# Side-chain swaps in a minibinder against a Rap1a immunity protein domain

The target is a Rap1a immunity protein domain-containing protein from Alphaproteobacteria.

Target sequence: MMKRLFFFALLFLSLPKQDVFAFEDRRTVELMLVGCRFQAQRPAPVRDAEWSQSFECRDALRTIVADGRRQPKFLSSCVPDSVTEHEIARAVVQILERNPERFKERFDIRATTALHEAWPCP

Starting binder sequence: PSEEVREIVEGLIEHPDDVVYELLKYLAIDAKFSVETMKEILNELLRQPKKISPEKIQTVKDFIKKMQ

Structure prediction before any mutation:
């Protein structure tokens, strides 16, 4: 009895979570693309508001990229370490702007699918 | 069922209805899943009736009906 409980407790503490959907951000493509267009630029934007919106995009994409290899195969992305955050934003903007009729959809889901298109895992 | 269908079913179980609807759109529009494959997903959901709300099942059924 105690050995079984101890074994289960160790398993919960040591096992990484796999294949977990984490779509909790309700911001739309339309809202996030403002900052993502700035983030895609090289050089940095001039105004403080443009910097702030650019950082919102950067931070959102950092989270999505970090989760990419843990997504199910139909959503997974494998962005190489050599790819810059500006290049990531540029790819996402280019893909999402192909479908302006979908700009009211959720950015977290649409950006995940864009990264899957641009950098599918093998 | 395939591993892919199983992963999709687990994702649909874990998420609220508005996320589920967006994932269904991705599968049908972007991933180009056939109506037949979407029906396989529905059938697998139905094999797990204690894990999924009837409302979520109805959302999937309604989506597949609109595809036809």
């Amino acid at each position: 009895m105690m050995k079984r409980l101890f074994f289960f407790a160790l398993l919960f503490l040591s096992l990484p979570k796999q294949d977990v959907f984490a779509f909790e951000d309700r911001r739309t493509v339309e809202l996030m693309l403002v900052g993502c267009r700035f983030q895609a630029q090289r050089p940095a934007p001039v105004r403080d508001a443009e910097w702030s919106q650019s950082f919102e995009c950067r931070d959102a994409l950092r989270t999505i990229v970090a989760d990419g290899r843990r997504q199910p195969k139909f959503l997974s992305s494998c962005v190489p370490d050599s790819v810059t955050e500006h290049e990531i934003a540029r790819a996402v903007v280019q893909i999402l702007e192909r479908n302006p009729e979908r700009f009211k959809e959720r950015f977290d889901i649409r950006a995940t699918t864009a990264l899957h298109e641009a950098w599918p895992c093998p | 069922p395939s591993e892919e269908v199983r992963e999709i079913v687990e994702g649909l179980i874990e998420h609220p209805d508005d996320v589920v609807y967006e994932l269904l759109k991705y599968l049908a529009i972007d991933a180009k899943f056939s109506v037949e494959t979407m029906k396989e997903i529905l059938n697998e959901l139905l094999r797990q009736p204690k894990k999924i709300s009837p409302e979520k099942i109805q959302t999937v059924k309604d989506f597949i009906k609109k595809m036809q």

All structures and binding outcomes described here are computed predictions rather than measurements.

1. How would you characterise the impact of D30N, in the binder's second helix, on the bound state? The bound state is predicted to be destabilised. Asparagine keeps the shape of aspartate but drops its negative charge, so that charge may matter. Neither version has a reliable placement on the target, and the starting binder remains the parent sequence.

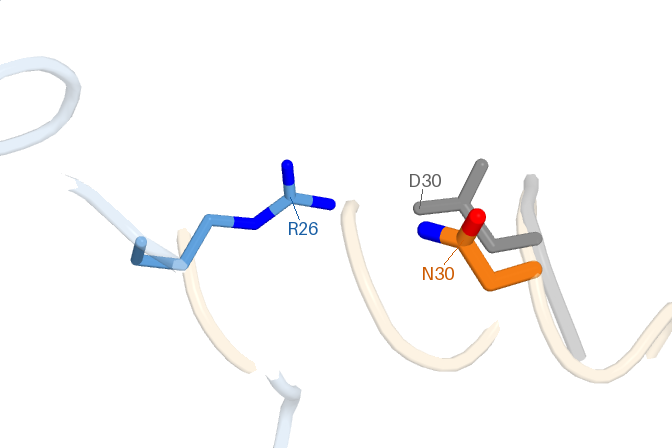
D30N near target Arg26, with the parent binder laid onto the variant's pose; the old side chain is gray, the new one orange and target residues blue. Dashes in these pictures mark polar contacts in a single prediction; a bond that most other predictions lack is treated as absent in the text.

2. Would the I29H variant be preferred over the parent sequence for engaging the target? No; neither is predicted to bind better, so Ile29 stays. Both poses are uncertain, but tolerance of a polar ring suggests that this second-helix position does not depend on a hydrophobic side chain.

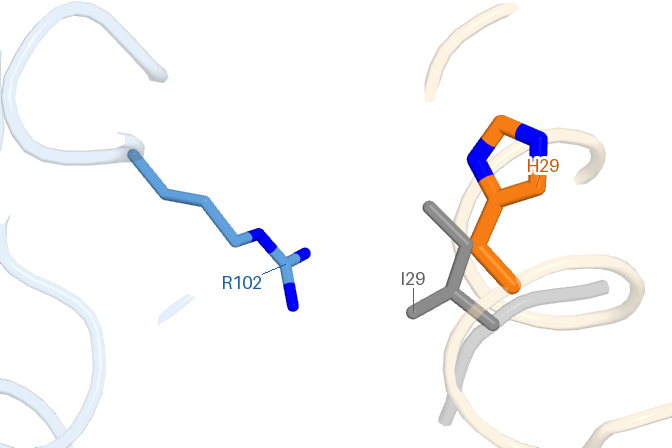
The I29H swap, shown with target Arg102.

3. What does I8M, in the binder's first helix, do to the interaction with the target? It loosens the modelled interaction. Methionine is still hydrophobic, but longer and more flexible than isoleucine. The branched shape may pack better, though neither binder is placed firmly enough to show how.

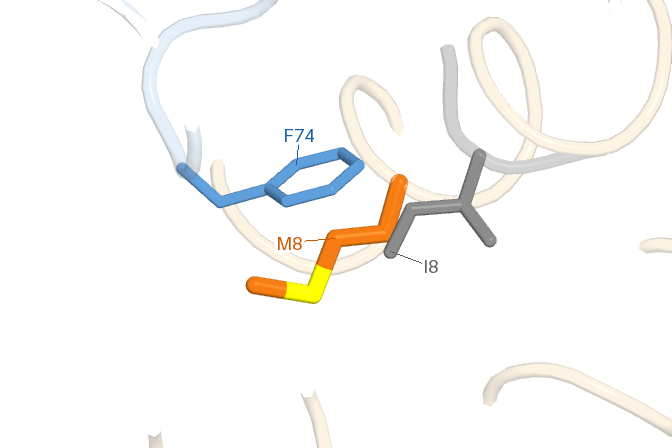
The I8M swap, shown with target Phe74.

4. What is the expected affinity change for E22Q, in the second helix? None to speak of, and the parent sequence keeps Glu22. There are no dependable contacts to compare. Glutamine retains the length and polarity of glutamate, which suggests that the charge itself is dispensable here.

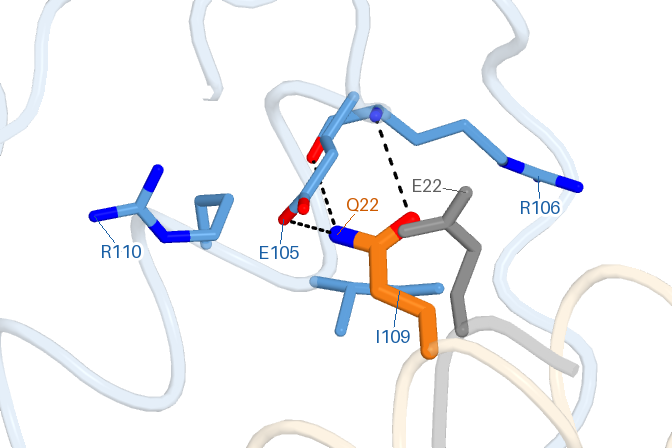
E22Q among target Glu105, Arg106, Ile109 and Arg110.

5. How does E22N affect the bound state? It destabilises the predicted complex, whose arrangement remains uncertain. Asparagine carries the same amide as glutamine on a side chain one carbon shorter, so the difference between them hints at a need for reach, or at asparagine's poorer fit in a helix.

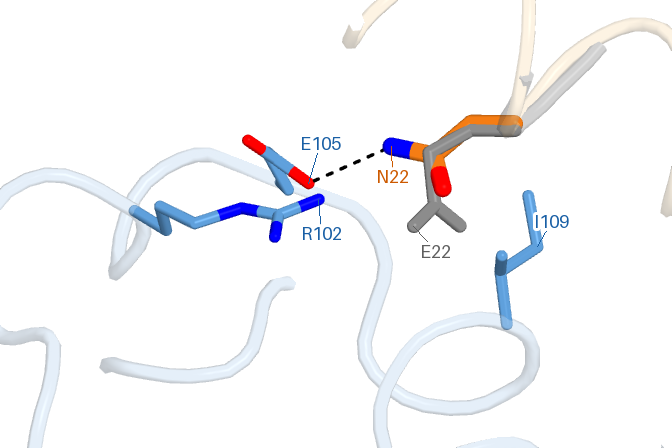
E22N with target Arg102, Glu105 and Ile109, the parent binder overlaid on the variant's pose.

6. Would E7I, in the first helix, be preferred over the parent sequence? No, the parent sequence is predicted to bind better. The swap replaces a charged, helix-friendly residue with a branched hydrocarbon. Either the lost charge or the added greasiness could be responsible; without a trustworthy pose, the cause stays open.

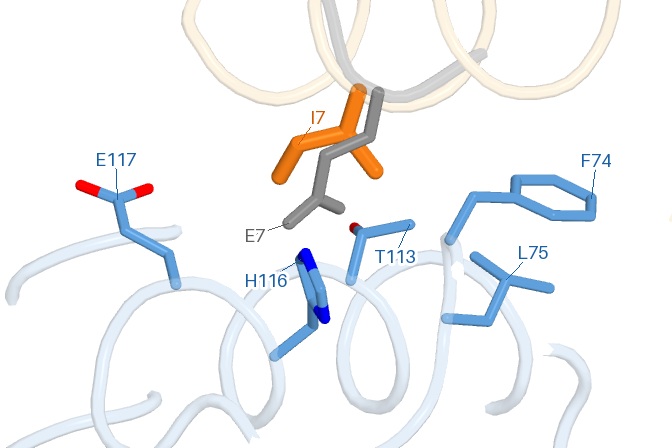
E7I with target Phe74, Leu75, Thr113, His116 and Glu117, the parent binder overlaid on the variant's pose.

7. What does I29N do to the interaction with the target? Nothing notable; the predicted interaction is much as before, and the swap is not carried forward. The binder's placement is still unresolved, but a small amide serves about as well here as isoleucine or histidine.

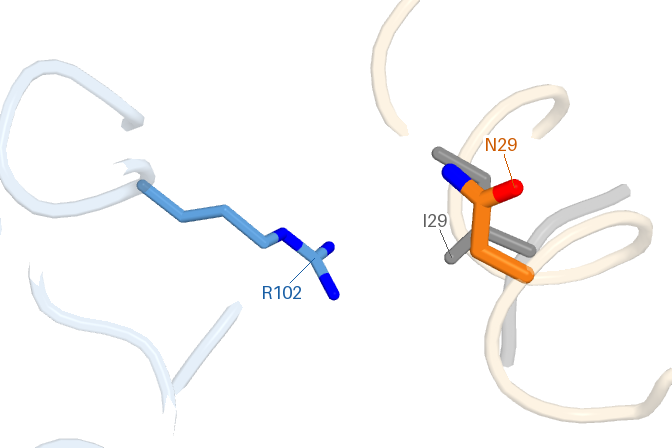
The I29N swap, shown with target Arg102.

8. What is the expected affinity change for the D30R variant? A decrease. A short acidic side chain gives way to a long basic one. No contact can be assigned with confidence, but removing and reversing the charge both cost something, consistent with a preference for an acid at binder position 30.

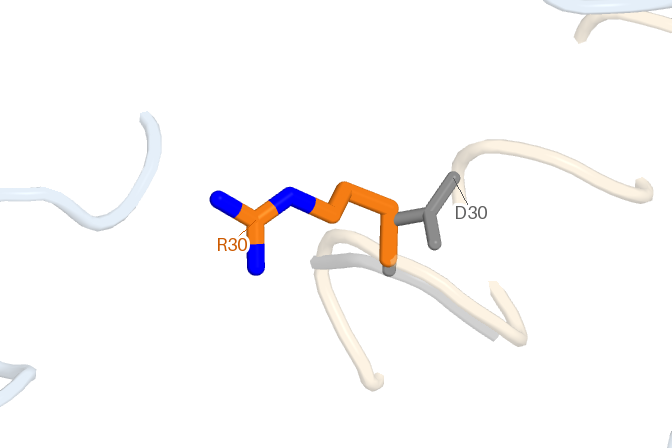
D30R with the parent binder overlaid on the variant's pose and no target residue close enough to draw.

9. How would you characterise the impact of L12I, in the first helix? The modelled bound state is destabilised. Isoleucine has the same atoms as leucine but branches nearer the backbone, which could disturb the helix or its packing within the binder. The uncertain poses offer no explanation at the interface.

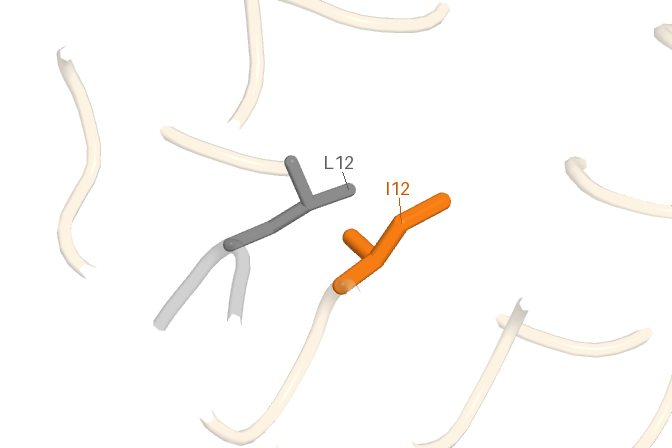
The L12I swap, with no target residue close enough to draw.

10. Would the E22G variant be preferred for engaging the target? No, the prediction favors the parent sequence. Glycine removes the side chain and makes a helix more flexible. Neither binder docks convincingly, but the result fits both readings of E22N: lost reach or weaker helical support.

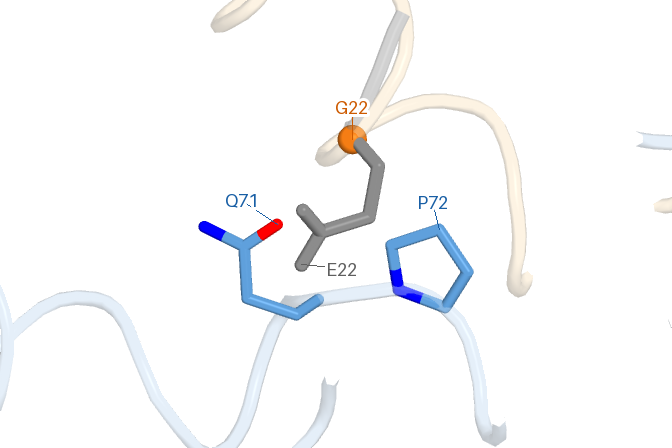
E22G with target Gln71 and Pro72, the parent binder overlaid on the variant's pose.

11. What does I29Y do to the interaction? It makes little difference to the prediction, and Ile29 is retained. The pose is again unsettled. With histidine, asparagine and now a large aromatic ring all tolerated, binder position 29 seems to contribute little in this parent sequence.

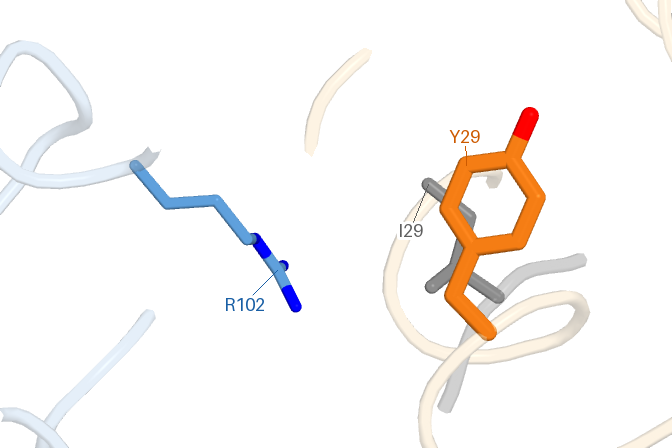
The I29Y swap, shown with target Arg102.

12. What is the expected affinity change for L23H, in the second helix? It falls. Histidine puts polar nitrogens where leucine offers only hydrocarbon, and these are costly to bury without hydrogen-bond partners. The position may need a hydrophobic residue, although no reliable contacts are available for this comparison.

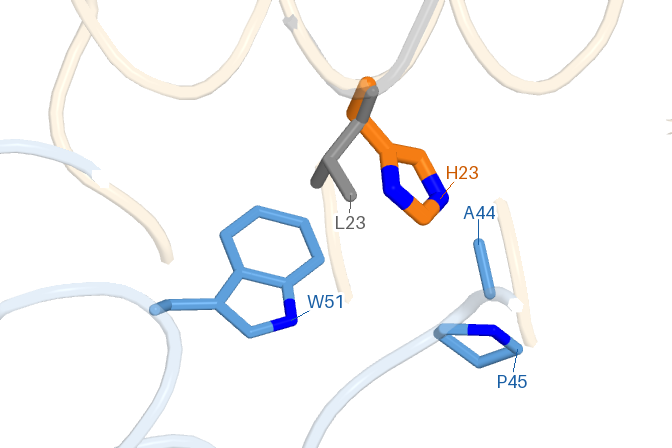
L23H with target Ala44, Pro45 and Trp51, the parent binder overlaid on the variant's pose.

13. How does D30Q affect the bound state? The computed bound state is destabilised, and its geometry remains doubtful. Glutamine and arginine both suit helices, so helix stability is an unlikely explanation. What they share with asparagine is the absence of a negative charge, which is probably what binder Asp30 supplies.

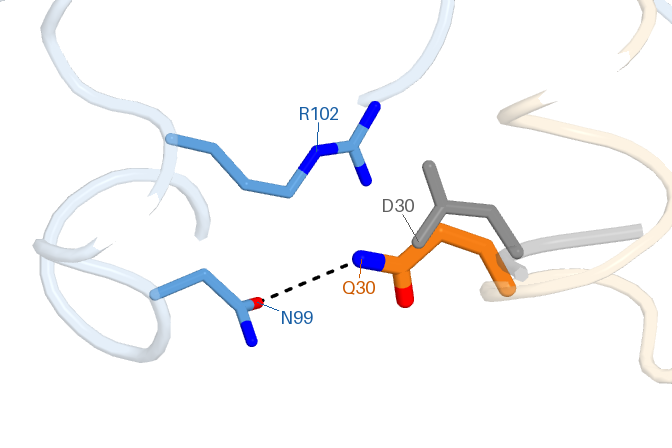
The D30Q swap, shown with target Asn99 and Arg102.

14. Would A31R, in the second helix, be preferred over the parent sequence? Yes, it is predicted to bind better, and it becomes the new parent sequence. With Ala31 the binder has no well-defined placement; with Arg31 it adopts one in which the new side chain just grazes target Phe74 and His116. Arginine can lie against aromatic rings, and its length may help position the helix, but such light contact does not fully explain the gain.

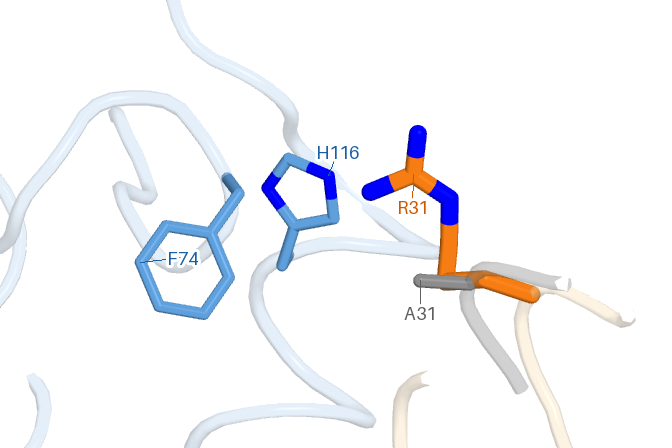
The A31R swap, shown with target Phe74 and His116.

15. What does E22V do to the interaction, now that the parent sequence carries Arg31? It greatly loosens the predicted interaction, and Glu22 stays. Binder Glu22 rests against target Ile109 but also lies near the like charge of target Glu105. Valine would remove that repulsion and offer a hydrophobic surface, yet the variant no longer settles into a dependable pose. Like asparagine and glycine, valine is shorter than glutamate and less suited to a helix, so reach or helical support appears to outweigh the charge mismatch.

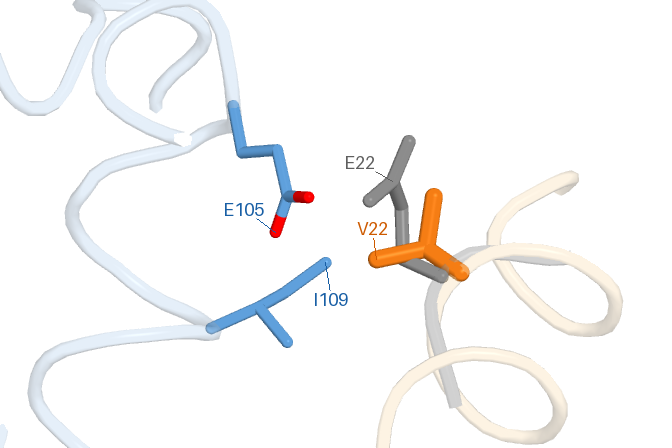
E22V with target Glu105 and Ile109, the variant overlaid on the parent binder's pose.

16. What is the expected affinity change for H15L, in the loop between the binder's first two helices? A large increase, and the swap joins A31R in the parent sequence. Binder His15 lies against target Phe21 and Phe23; Leu15 keeps those partners and also reaches target Pro72 and Phe74. A wholly nonpolar side chain probably suits this cluster of hydrophobic rings better than polar histidine does. Elsewhere, binder Glu22 gains packing against target Arg106, and binder Leu23 against target Ile109, suggesting that the second helix seats more closely too.

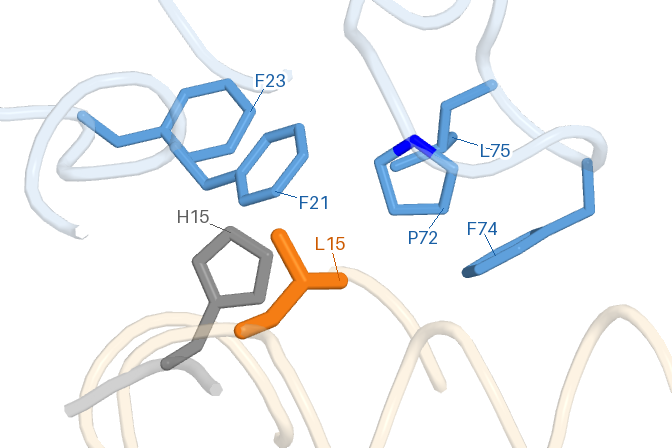
H15L among target Phe21, Phe23, Pro72, Phe74 and Leu75.

17. How would you characterise the impact of V19Y, in the second helix? The predicted bound state is strongly destabilised, so Val19 is kept. Binder Val19 nestles against target Phe23 and Ile109. Tyr19 still meets Ile109 and forms a hydrogen bond to target Asp108, but it gives up Phe23, while binder Leu15 loses its packing against target Phe21, Phe23 and Phe74. The larger ring seems to lever the neighboring loop off the hydrophobic patch, a loss that the hydrogen bond does not repay.

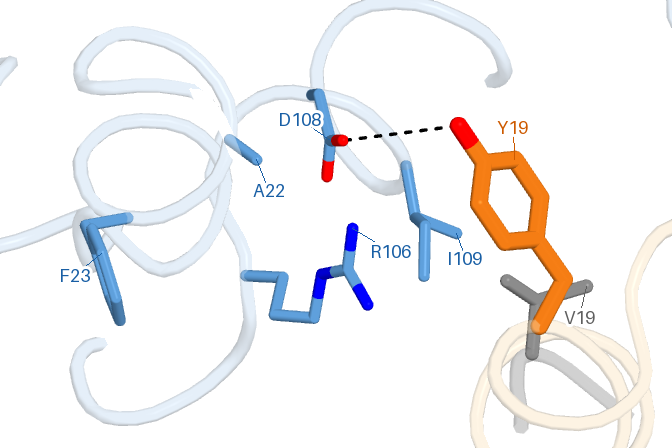
V19Y among target Ala22, Phe23, Arg106, Asp108 and Ile109.

18. Would P49S, in a later loop of the binder, be preferred over the parent sequence? No; neither is expected to bind better, and Pro49 stays. Neither proline nor serine makes lasting contact with the target here, which probably explains why exchanging a rigid ring for a small polar side chain matters so little.

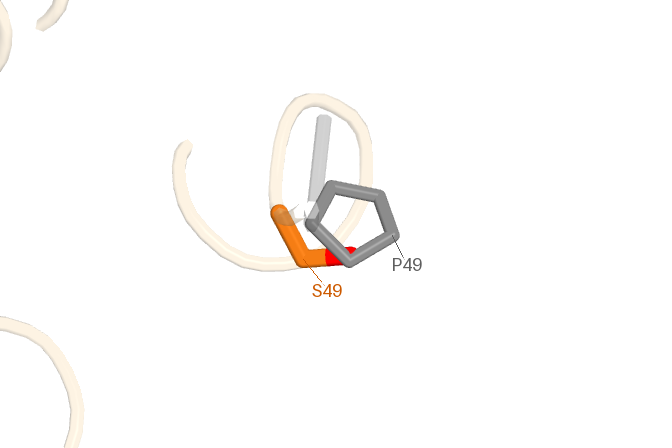
The P49S swap, with no target residue close enough to draw.

The best design overall is H15L/A31R. It is predicted to bind far better than the starting binder, and its interface is modelled with confidence.

Final binder sequence: PSEEVREIVEGLIELPDDVVYELLKYLAIDRKFSVETMKEILNELLRQPKKISPEKIQTVKDFIKKMQ

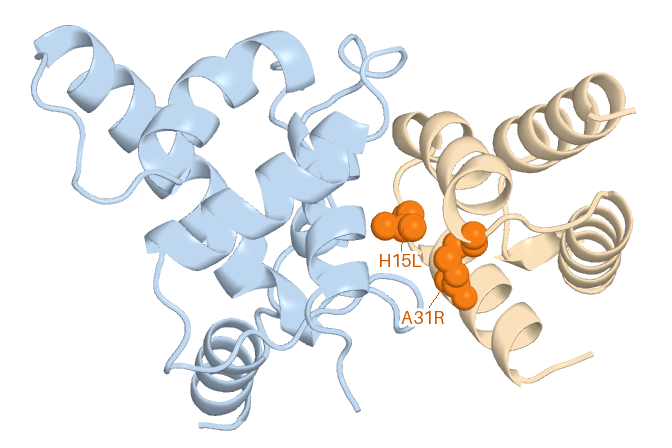
The whole final complex, with the target pale blue, the binder pale orange and the side chains changed by H15L/A31R as orange spheres.

What does this target want from a binder? The predictions chiefly favor well-fitted hydrophobic side chains. Binder Leu15 sits among target Phe21, Phe23, Pro72 and Phe74, while compact Val19 spans target Phe23 and Ile109. Around them, binder Pro16 meets target Phe21, and binder Ile8 and Leu27 meet target Phe74. Binder Leu23 covers target Leu75 and Ile109, and binder Tyr26 covers target Leu75 and Thr113. In hindsight, this packing may explain the losses with I8M and L23H.

The predictions also favor complementary charges. Binder Asp18 forms salt bridges with target Arg26 and Arg106, and binder Asp30 with target Arg102, which fits the cost of every swap tried at position 30. Binder Lys25 pairs with target Glu105, though it also lies near the positive Arg102. Binder Glu7 rests against target Lys73. At binder position 22, a long, helix-friendly side chain seems to matter more than charge, and at position 31 arginine is favored over alanine for reasons the contacts leave unclear.

The predictions argue against tyrosine's bulk at binder position 19, polar histidine at 15 or 23, a shortened side chain at 22, and loss of the acid at 30. They also disfavor isoleucine at 7 and the seemingly mild I8M and L12I swaps. Binder positions 29 and 49 tolerate the swaps tried, with no predicted gain.